Engineer: The target is the flagellar protein FlgN from Bdellovibrionales: MTRIVQLLQQKNHYLEKFFSLNESELLGFKQGRFDSLEYFYQTREKILEQLRYIDGQLAKTQEDLPIEERPHRDIREEVMNHLAMKDQYVREILNQDLQILACIEEAKSAIIRELQEVRRSKRAVSGYKSKPMNHRLNEEA

The starting nanobody is: QVQLVESGGGLVQVGGSLRLSCVVSGSIFRINNVGWYRQAPGKRREMVADITNTGKTNYAGSVKGRFTISRDNAKKTSYLQMNNVKPEDTGVYYCRLYPSTDYWGQGTQVTVSS

The two are predicted to dock like this:
């Protein structure tokens, strides 16, 4: 029982790291700054690996629960509090992920629009430069 | 980085009132409990009051009935209302954010004069 509480506390610690990383980086993403995007995803992946490991340990511990000599209401309440906190972190992180995806899609769309504008400008200039020469070369004798 | 900043400390006369504030710089405030602790010179830091993220409060016996802890999630702020202060309430007051983390503020001095 004490081991389960420790694991849940560790899980909430890594969920906090995930949430705080998202919150910090999202400020930059909303300003259109993506220079640390690779570092951001690499760090999230490391946190996710820890969360997966902890979930595995929780599953094992729950299957092998020993008879506790001193099980009481305080321990059960502590477990429930950590579980409620975990649920809240998961909900907040899902909301953050939606915002992060929206920022990335907006930046991608802006880049596409800029490229199309460059292509239109290049076509206009190219048309101007090439017309007189091609027309004269088709003339015969 | 999450930071906790206490304010509102100062000099207060015995029997008077003082309101301390703890502002948290991150949204993890809503998810975590807030505790207030105090430390007098040469003594150990002791719990004064805490408030869970759902609003349940707990008080040390020495302050029960005189101090009130509260939180405002929109402002990411916890308050400690100190009424009918006594000389033994003198010390540095710290806020703490837990249990998914264990962050502490730098503290605010409260001095109760007779």
């Amino acid at each position: 029982m004490t081991r389960i509480v420790q694991l849940l506390q560790q899980k909430n610690h890594y969920l906090e790291k995930f949430f705080s990383l998202n919150e910090s980086e999202l400020l930059g993403f909303k300003q259109g700054r993506f220079d640390s995007l690779e570092y951001f995803y690499q760090t999230r992946e490391k946190i996710l690996e820890q969360l997966r490991y902890i979930d595995g340990q929780l599953a094992k511990t729950q299957e092998d629960l020993p008879i506790e000599e001193r099980p009481h209401r305080d321990i059960r309440e502590e477990v429930m509090n950590h579980l409620a906190m975990k649920d809240q972190y998961v909900r907040e992180i899902l909301n953050q992920d939606l915002q992060i995806l929206a920022c990335i899609e907006e930046a991608k769309s802006a880049i596409i629009r800029e490229l199309q504008e460059v292509r239109r400008s290049k076509r206009a200039v190219s048309g101007y430069k090439s017309k007189p020469m091609n027309h004269r070369l088709n003339e015969e004798a | 980085q999450v930071q906790l900043v206490e304010s509102g400390g100062g000099l207060v006369q015995v029997g008077g009132s003082l309101r301390l504030s703890c502002v948290v710089s991150g949204s993890i405030f809503r998810i975590n409990n807030v505790g207030w602790y105090r430390q007098a010179p040469g003594k150990r830091r002791e719990m004064v009051a805490d408030i869970t993220n759902t609003g349940k409060t707990n008080y040390a016996g020495s302050v029960k009935g005189r101090f009130t802890i509260s939180r405002d999630n929109a402002k990411k702020t916890s308050y400690l209302q100190m009424n009918n202060v006594k000389p033994e309430d003198t010390g540095v007051y710290y806020c703490r954010l837990y249990p998914s983390t264990d962050y502490w503020g730098q503290g605010t001095q409260v001095t109760v004069s007779s």

How does it sit?

Analyst: Against the target's helices. Numbering each chain sequentially, CDR1 reaches target F19, E23 and the Q88, Y89 and E92 patch, while CDR3 meets N12, E16, M85 and Y89. All structures and binding outcomes here are predictions, with no affinity measurements behind them.

Engineer: What about binder mutations I28->N, I31->V and P99->L? I28 rests on target E16 and F19, I31 on Q88 and Y89, and P99 on M85.

Analyst: Predicted binding is far weaker than the start's, and no reliable pose emerges. Reducing CDR1's hydrophobic surface may hurt, but the mutations cannot be separated.

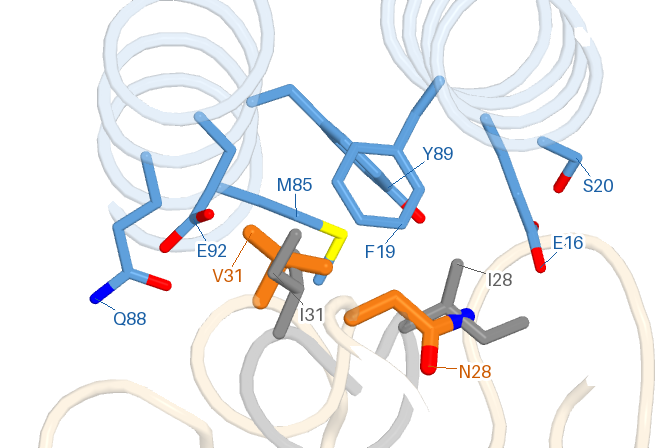
Binder I31->V and I28->N near target F19 and Y89, with old side chains gray, new ones orange and target residues blue. Throughout, dashed lines are the polar contacts of just the one model drawn; the description keeps to bonds found in a majority of the models.

Engineer: And I31->V with P99->E, at those same Q88, Y89 and M85 contacts?

Analyst: This is expected to be a much weaker binder, with an uncertain placement. Valine may fall short of the patch, or a charge may suit methionine poorly.

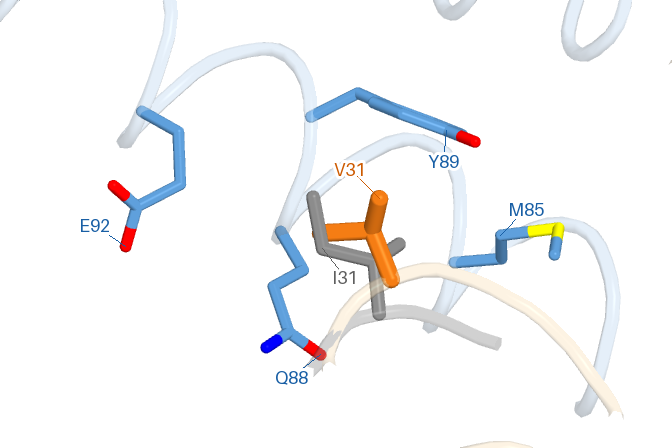
I31->V beside target Q88 and Y89.

Engineer: P99->F and S100->T? The proline touches target M85; the serine touches N12 and Y89, hydrogen bonding to the latter.

Analyst: The predicted effect is strongly negative, without a trustworthy pose. Both add bulk, which could crowd CDR3.

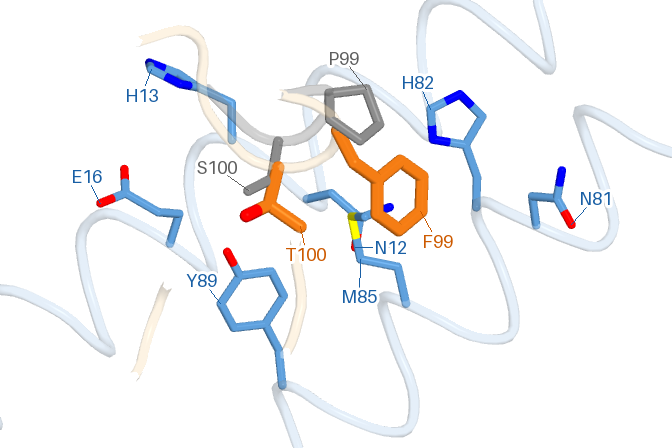
S100->T and P99->F laid onto the earlier pose, near target N12, M85 and Y89.

Engineer: N32->G and N58->K? N32 hydrogen bonds to target Y89, and N58 has no steady contact.

Analyst: Predicted binding is stronger, making this the incumbent, the best design so far. Neither new residue holds a steady contact. Binder I31 gains F19, P99 trades M85 for E16, and S100's backbone bonds to E16, while S27 loses F19 and its backbone bond to E23. The loops may be settling differently, though either mutation could be responsible.

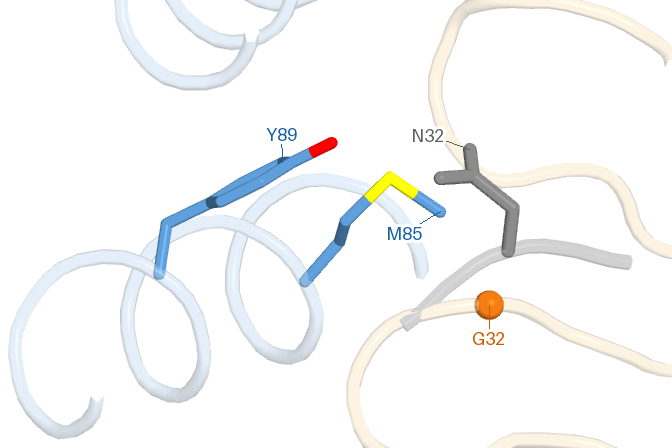
N32->G near target M85 and Y89.

Engineer: On that incumbent, I31->L and G32->N? I31 lies against target F19, Q88, Y89 and E92, while G32 has no lasting partner.

Analyst: The design is expected to be a weaker binder, so the incumbent stays. L31 keeps those neighbors, N32 regains Y89, binder N53 bonds to Q88, and P99 meets H82 and M85. But P99's packing on E16 disappears, as do the backbone bonds from S100 and T101 to it. That grip may matter more than the gains.

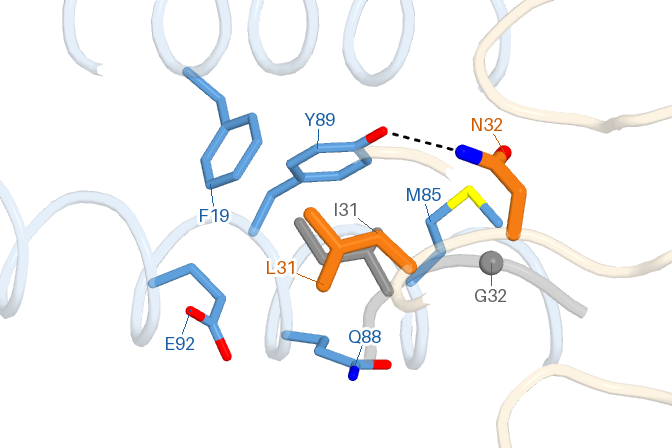
I31->L and G32->N near target F19, Q88 and Y89.

Engineer: What about I31->L with K56->S and P99->G? I31 has the same neighbors, K56 grazes target E77, and P99 leans on E16.

Analyst: Predicted binding is far stronger, and this becomes the incumbent. L31 packs against Q88 and Y89, S56 has no steady contact, and G99's backbone bonds to H82. Binder N53 gains a bond to N81, and S100 touches N12 and switches its backbone bond from E16 to Q9. Glycine frees the backbone and supplies the amide hydrogen proline lacks, plausibly helping CDR3 fit, although no mutation is isolated.

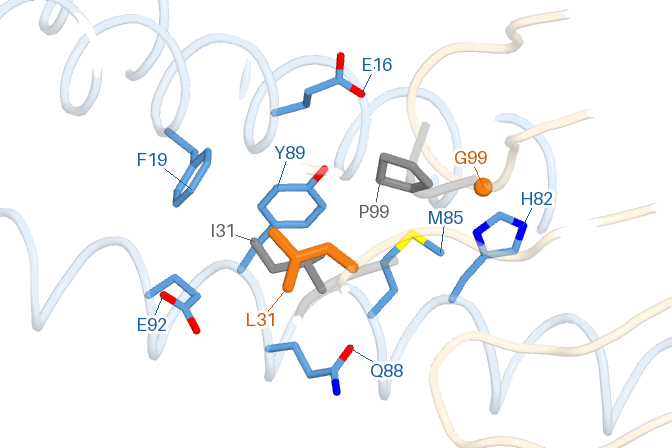
I31->L and P99->G near target H82, Q88 and Y89.

Engineer: From there, I28->V, N53->D and Y103->F? I28 contacts target E16 and F19, N53 hydrogen bonds to N81 and Q88, and Y103 both packs against and bonds to E16.

Analyst: The predicted effect is strongly negative, leaving the binding mode unresolved. Aspartate and phenylalanine each remove a side-chain hydrogen bond donor, and valine shrinks a hydrophobic contact; any could contribute.

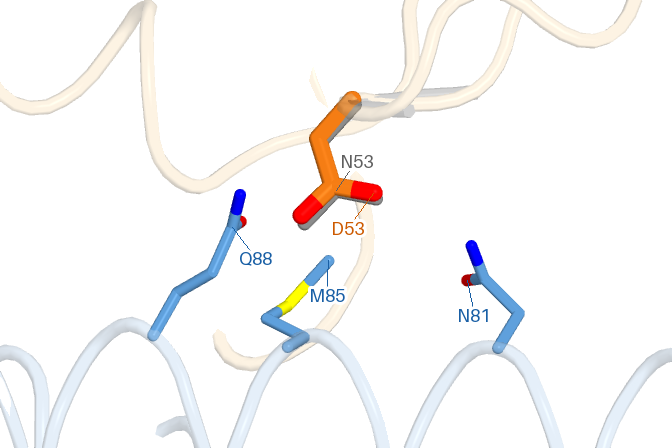
N53->D laid onto the earlier pose, near target N81 and Q88.

Engineer: L31->I with N53->D? The leucine sits on target Q88 and Y89, and the asparagine bonds to N81 and Q88.

Analyst: Expect a much weaker binder than the incumbent, with no dependable pose. Isoleucine is accommodated in earlier designs, so suspicion leans toward swapping a neutral amide for a charge.

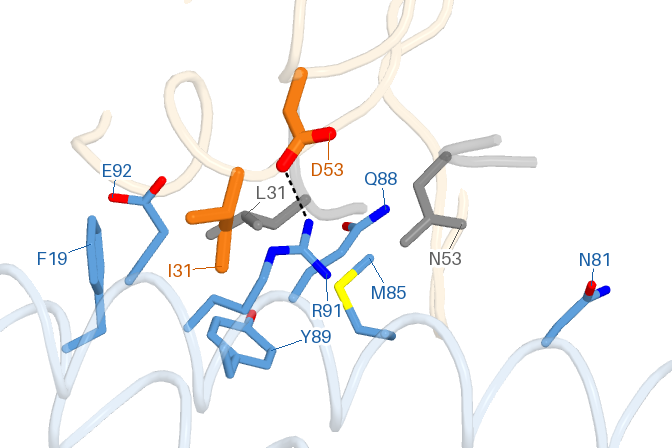
L31->I and N53->D near target N81, Q88 and Y89.

Engineer: G99->F, S100->G and T101->V? G99 bonds to target H82, S100 engages Q9, N12 and E16, and T101 bonds to H13 and E16.

Analyst: Predicted binding is far weaker, and the complex is poorly defined. Removing both hydroxyls probably undermines the network around E16, and the ring may not fit.

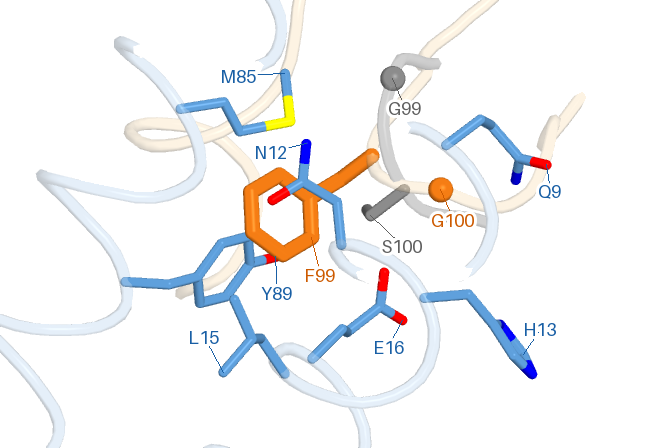
S100->G and G99->F laid onto the earlier pose, near target Q9, N12 and E16.

Engineer: R30->Y, T52->S and S100->R? R30 forms a salt bridge with target E92, T52 brushes N81, and S100 meets Q9, N12 and E16.

Analyst: Here the predicted effect is heavily negative, with no credible pose. Tyrosine cannot supply R30's charge, and arginine may be too long for the serine's place.

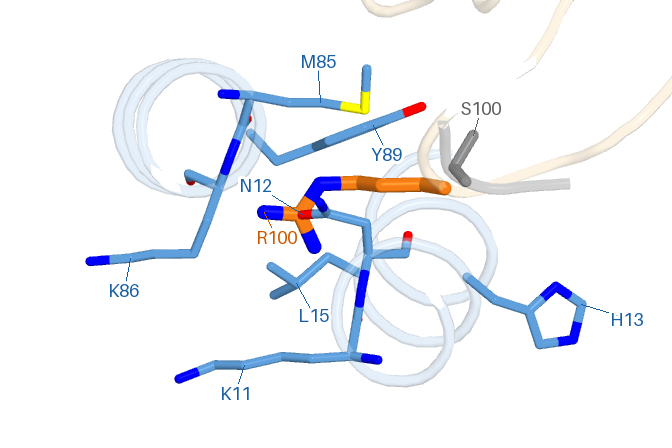
S100->R laid onto the earlier pose, near target N12, H13 and Y89.

Engineer: S27->G, S100->G and Y103->D? S27 hydrogen bonds to target E23, and the other two to E16, with S100 also reaching Q9 and N12.

Analyst: A far weaker binder is expected, its position uncertain. Each mutation removes a hydroxyl, and aspartate could also repel E16.

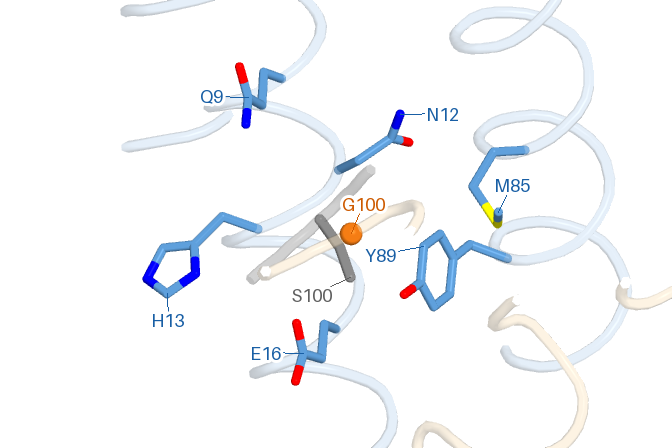
S100->G near target Q9, N12 and E16.

Engineer: S27->E and Y103->F, whose current residues bond to target E23 and E16 respectively?

Analyst: Predicted binding is much weaker, and no pose is convincing. Glutamate would face another acid, while phenylalanine keeps the ring without its donor. Either could explain it.

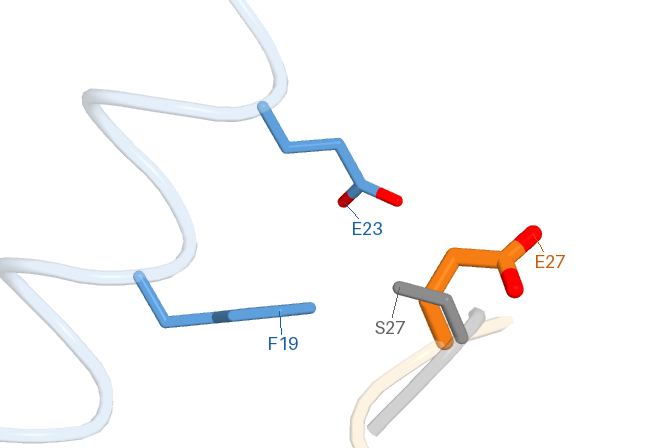
S27->E laid onto the earlier pose, near target F19 and E23.

Engineer: L31->K and G99->Q? L31 rests on target Q88 and Y89, and G99's backbone bonds to H82.

Analyst: The predicted effect is sharply negative, without a reliable arrangement. Lysine brings charge to a packing position, and glutamine may restrict a loop that needs glycine's freedom.

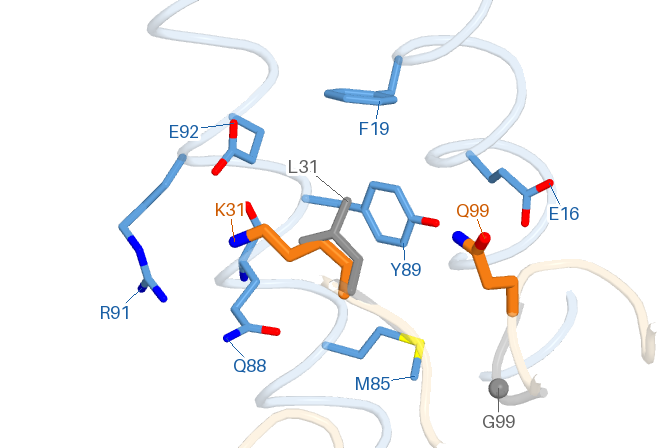
L31->K and G99->Q laid onto the earlier pose, near target M85, Q88 and Y89.

Engineer: T54->N, S56->K and G99->F? Only G99 has a steady contact, with target H82.

Analyst: This is expected to be a far weaker binder, and its docking is unclear. Earlier incumbents carry K56, and T54 holds no steady contact, so phenylalanine is the likeliest cause.

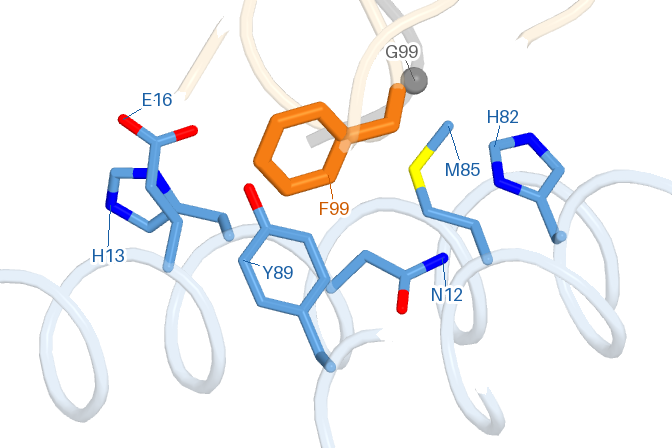
G99->F laid onto the earlier pose, near target H82, M85 and Y89.

Engineer: L31->V and G99->W, at the contacts with target Q88 and Y89, and with H82?

Analyst: Again predicted binding is far weaker, with no trustworthy pose. Tryptophan may crowd the loop, or valine may underfill the patch.

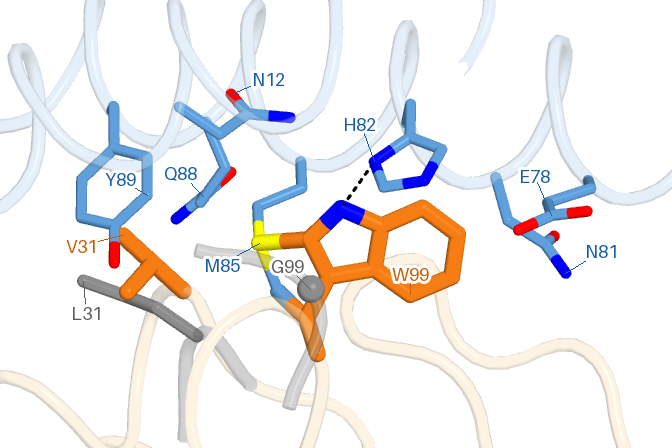
G99->W and L31->V near target H82, Q88 and Y89.

Engineer: Which design is best overall?

Analyst: The incumbent carrying I31->L, N32->G, K56->S, N58->K and P99->G: QVQLVESGGGLVQVGGSLRLSCVVSGSIFRLGNVGWYRQAPGKRREMVADITNTGSTKYAGSVKGRFTISRDNAKKTSYLQMNNVKPEDTGVYYCRLYGSTDYWGQGTQVTVSS

Its predicted binding is far stronger than the start's, with moderate confidence in the interface. In this model, binder K58 also forms a salt bridge with target E77, and N33 bonds to N81.

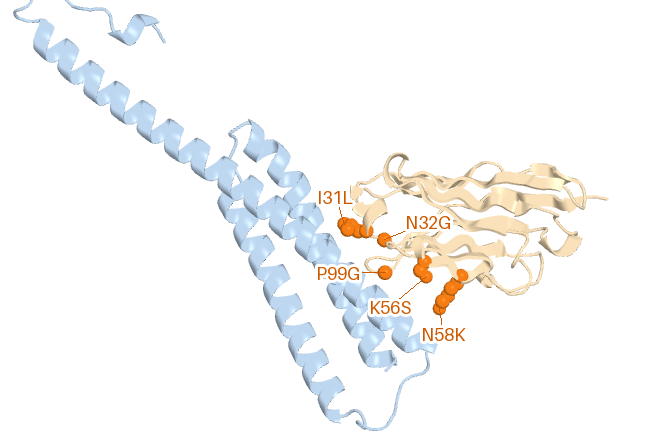
The final complex, with the target pale blue, the binder pale orange and side chains differing from the start as orange spheres.

Engineer: What does this target want from a binder?

Analyst: The predictions favor hydroxyl donors facing its acids: binder S100, T101 and Y103 around E16, and S27 at E23. They favor positive R30 and K58 opposite E92 and E77, neutral amides at 33 and 53 near N81, hydrophobic I28 on F19, and L31 on Q88 and Y89. Glycine at 99 accompanies backbone contact with H82, and glycine at 32 appears in both improvements.

They disfavor bulk at 99 or 100, valine or lysine at 31, lost hydroxyls, and acids at 27, 53 or 103. Every design changes several residues together, so each single-position preference remains an inference.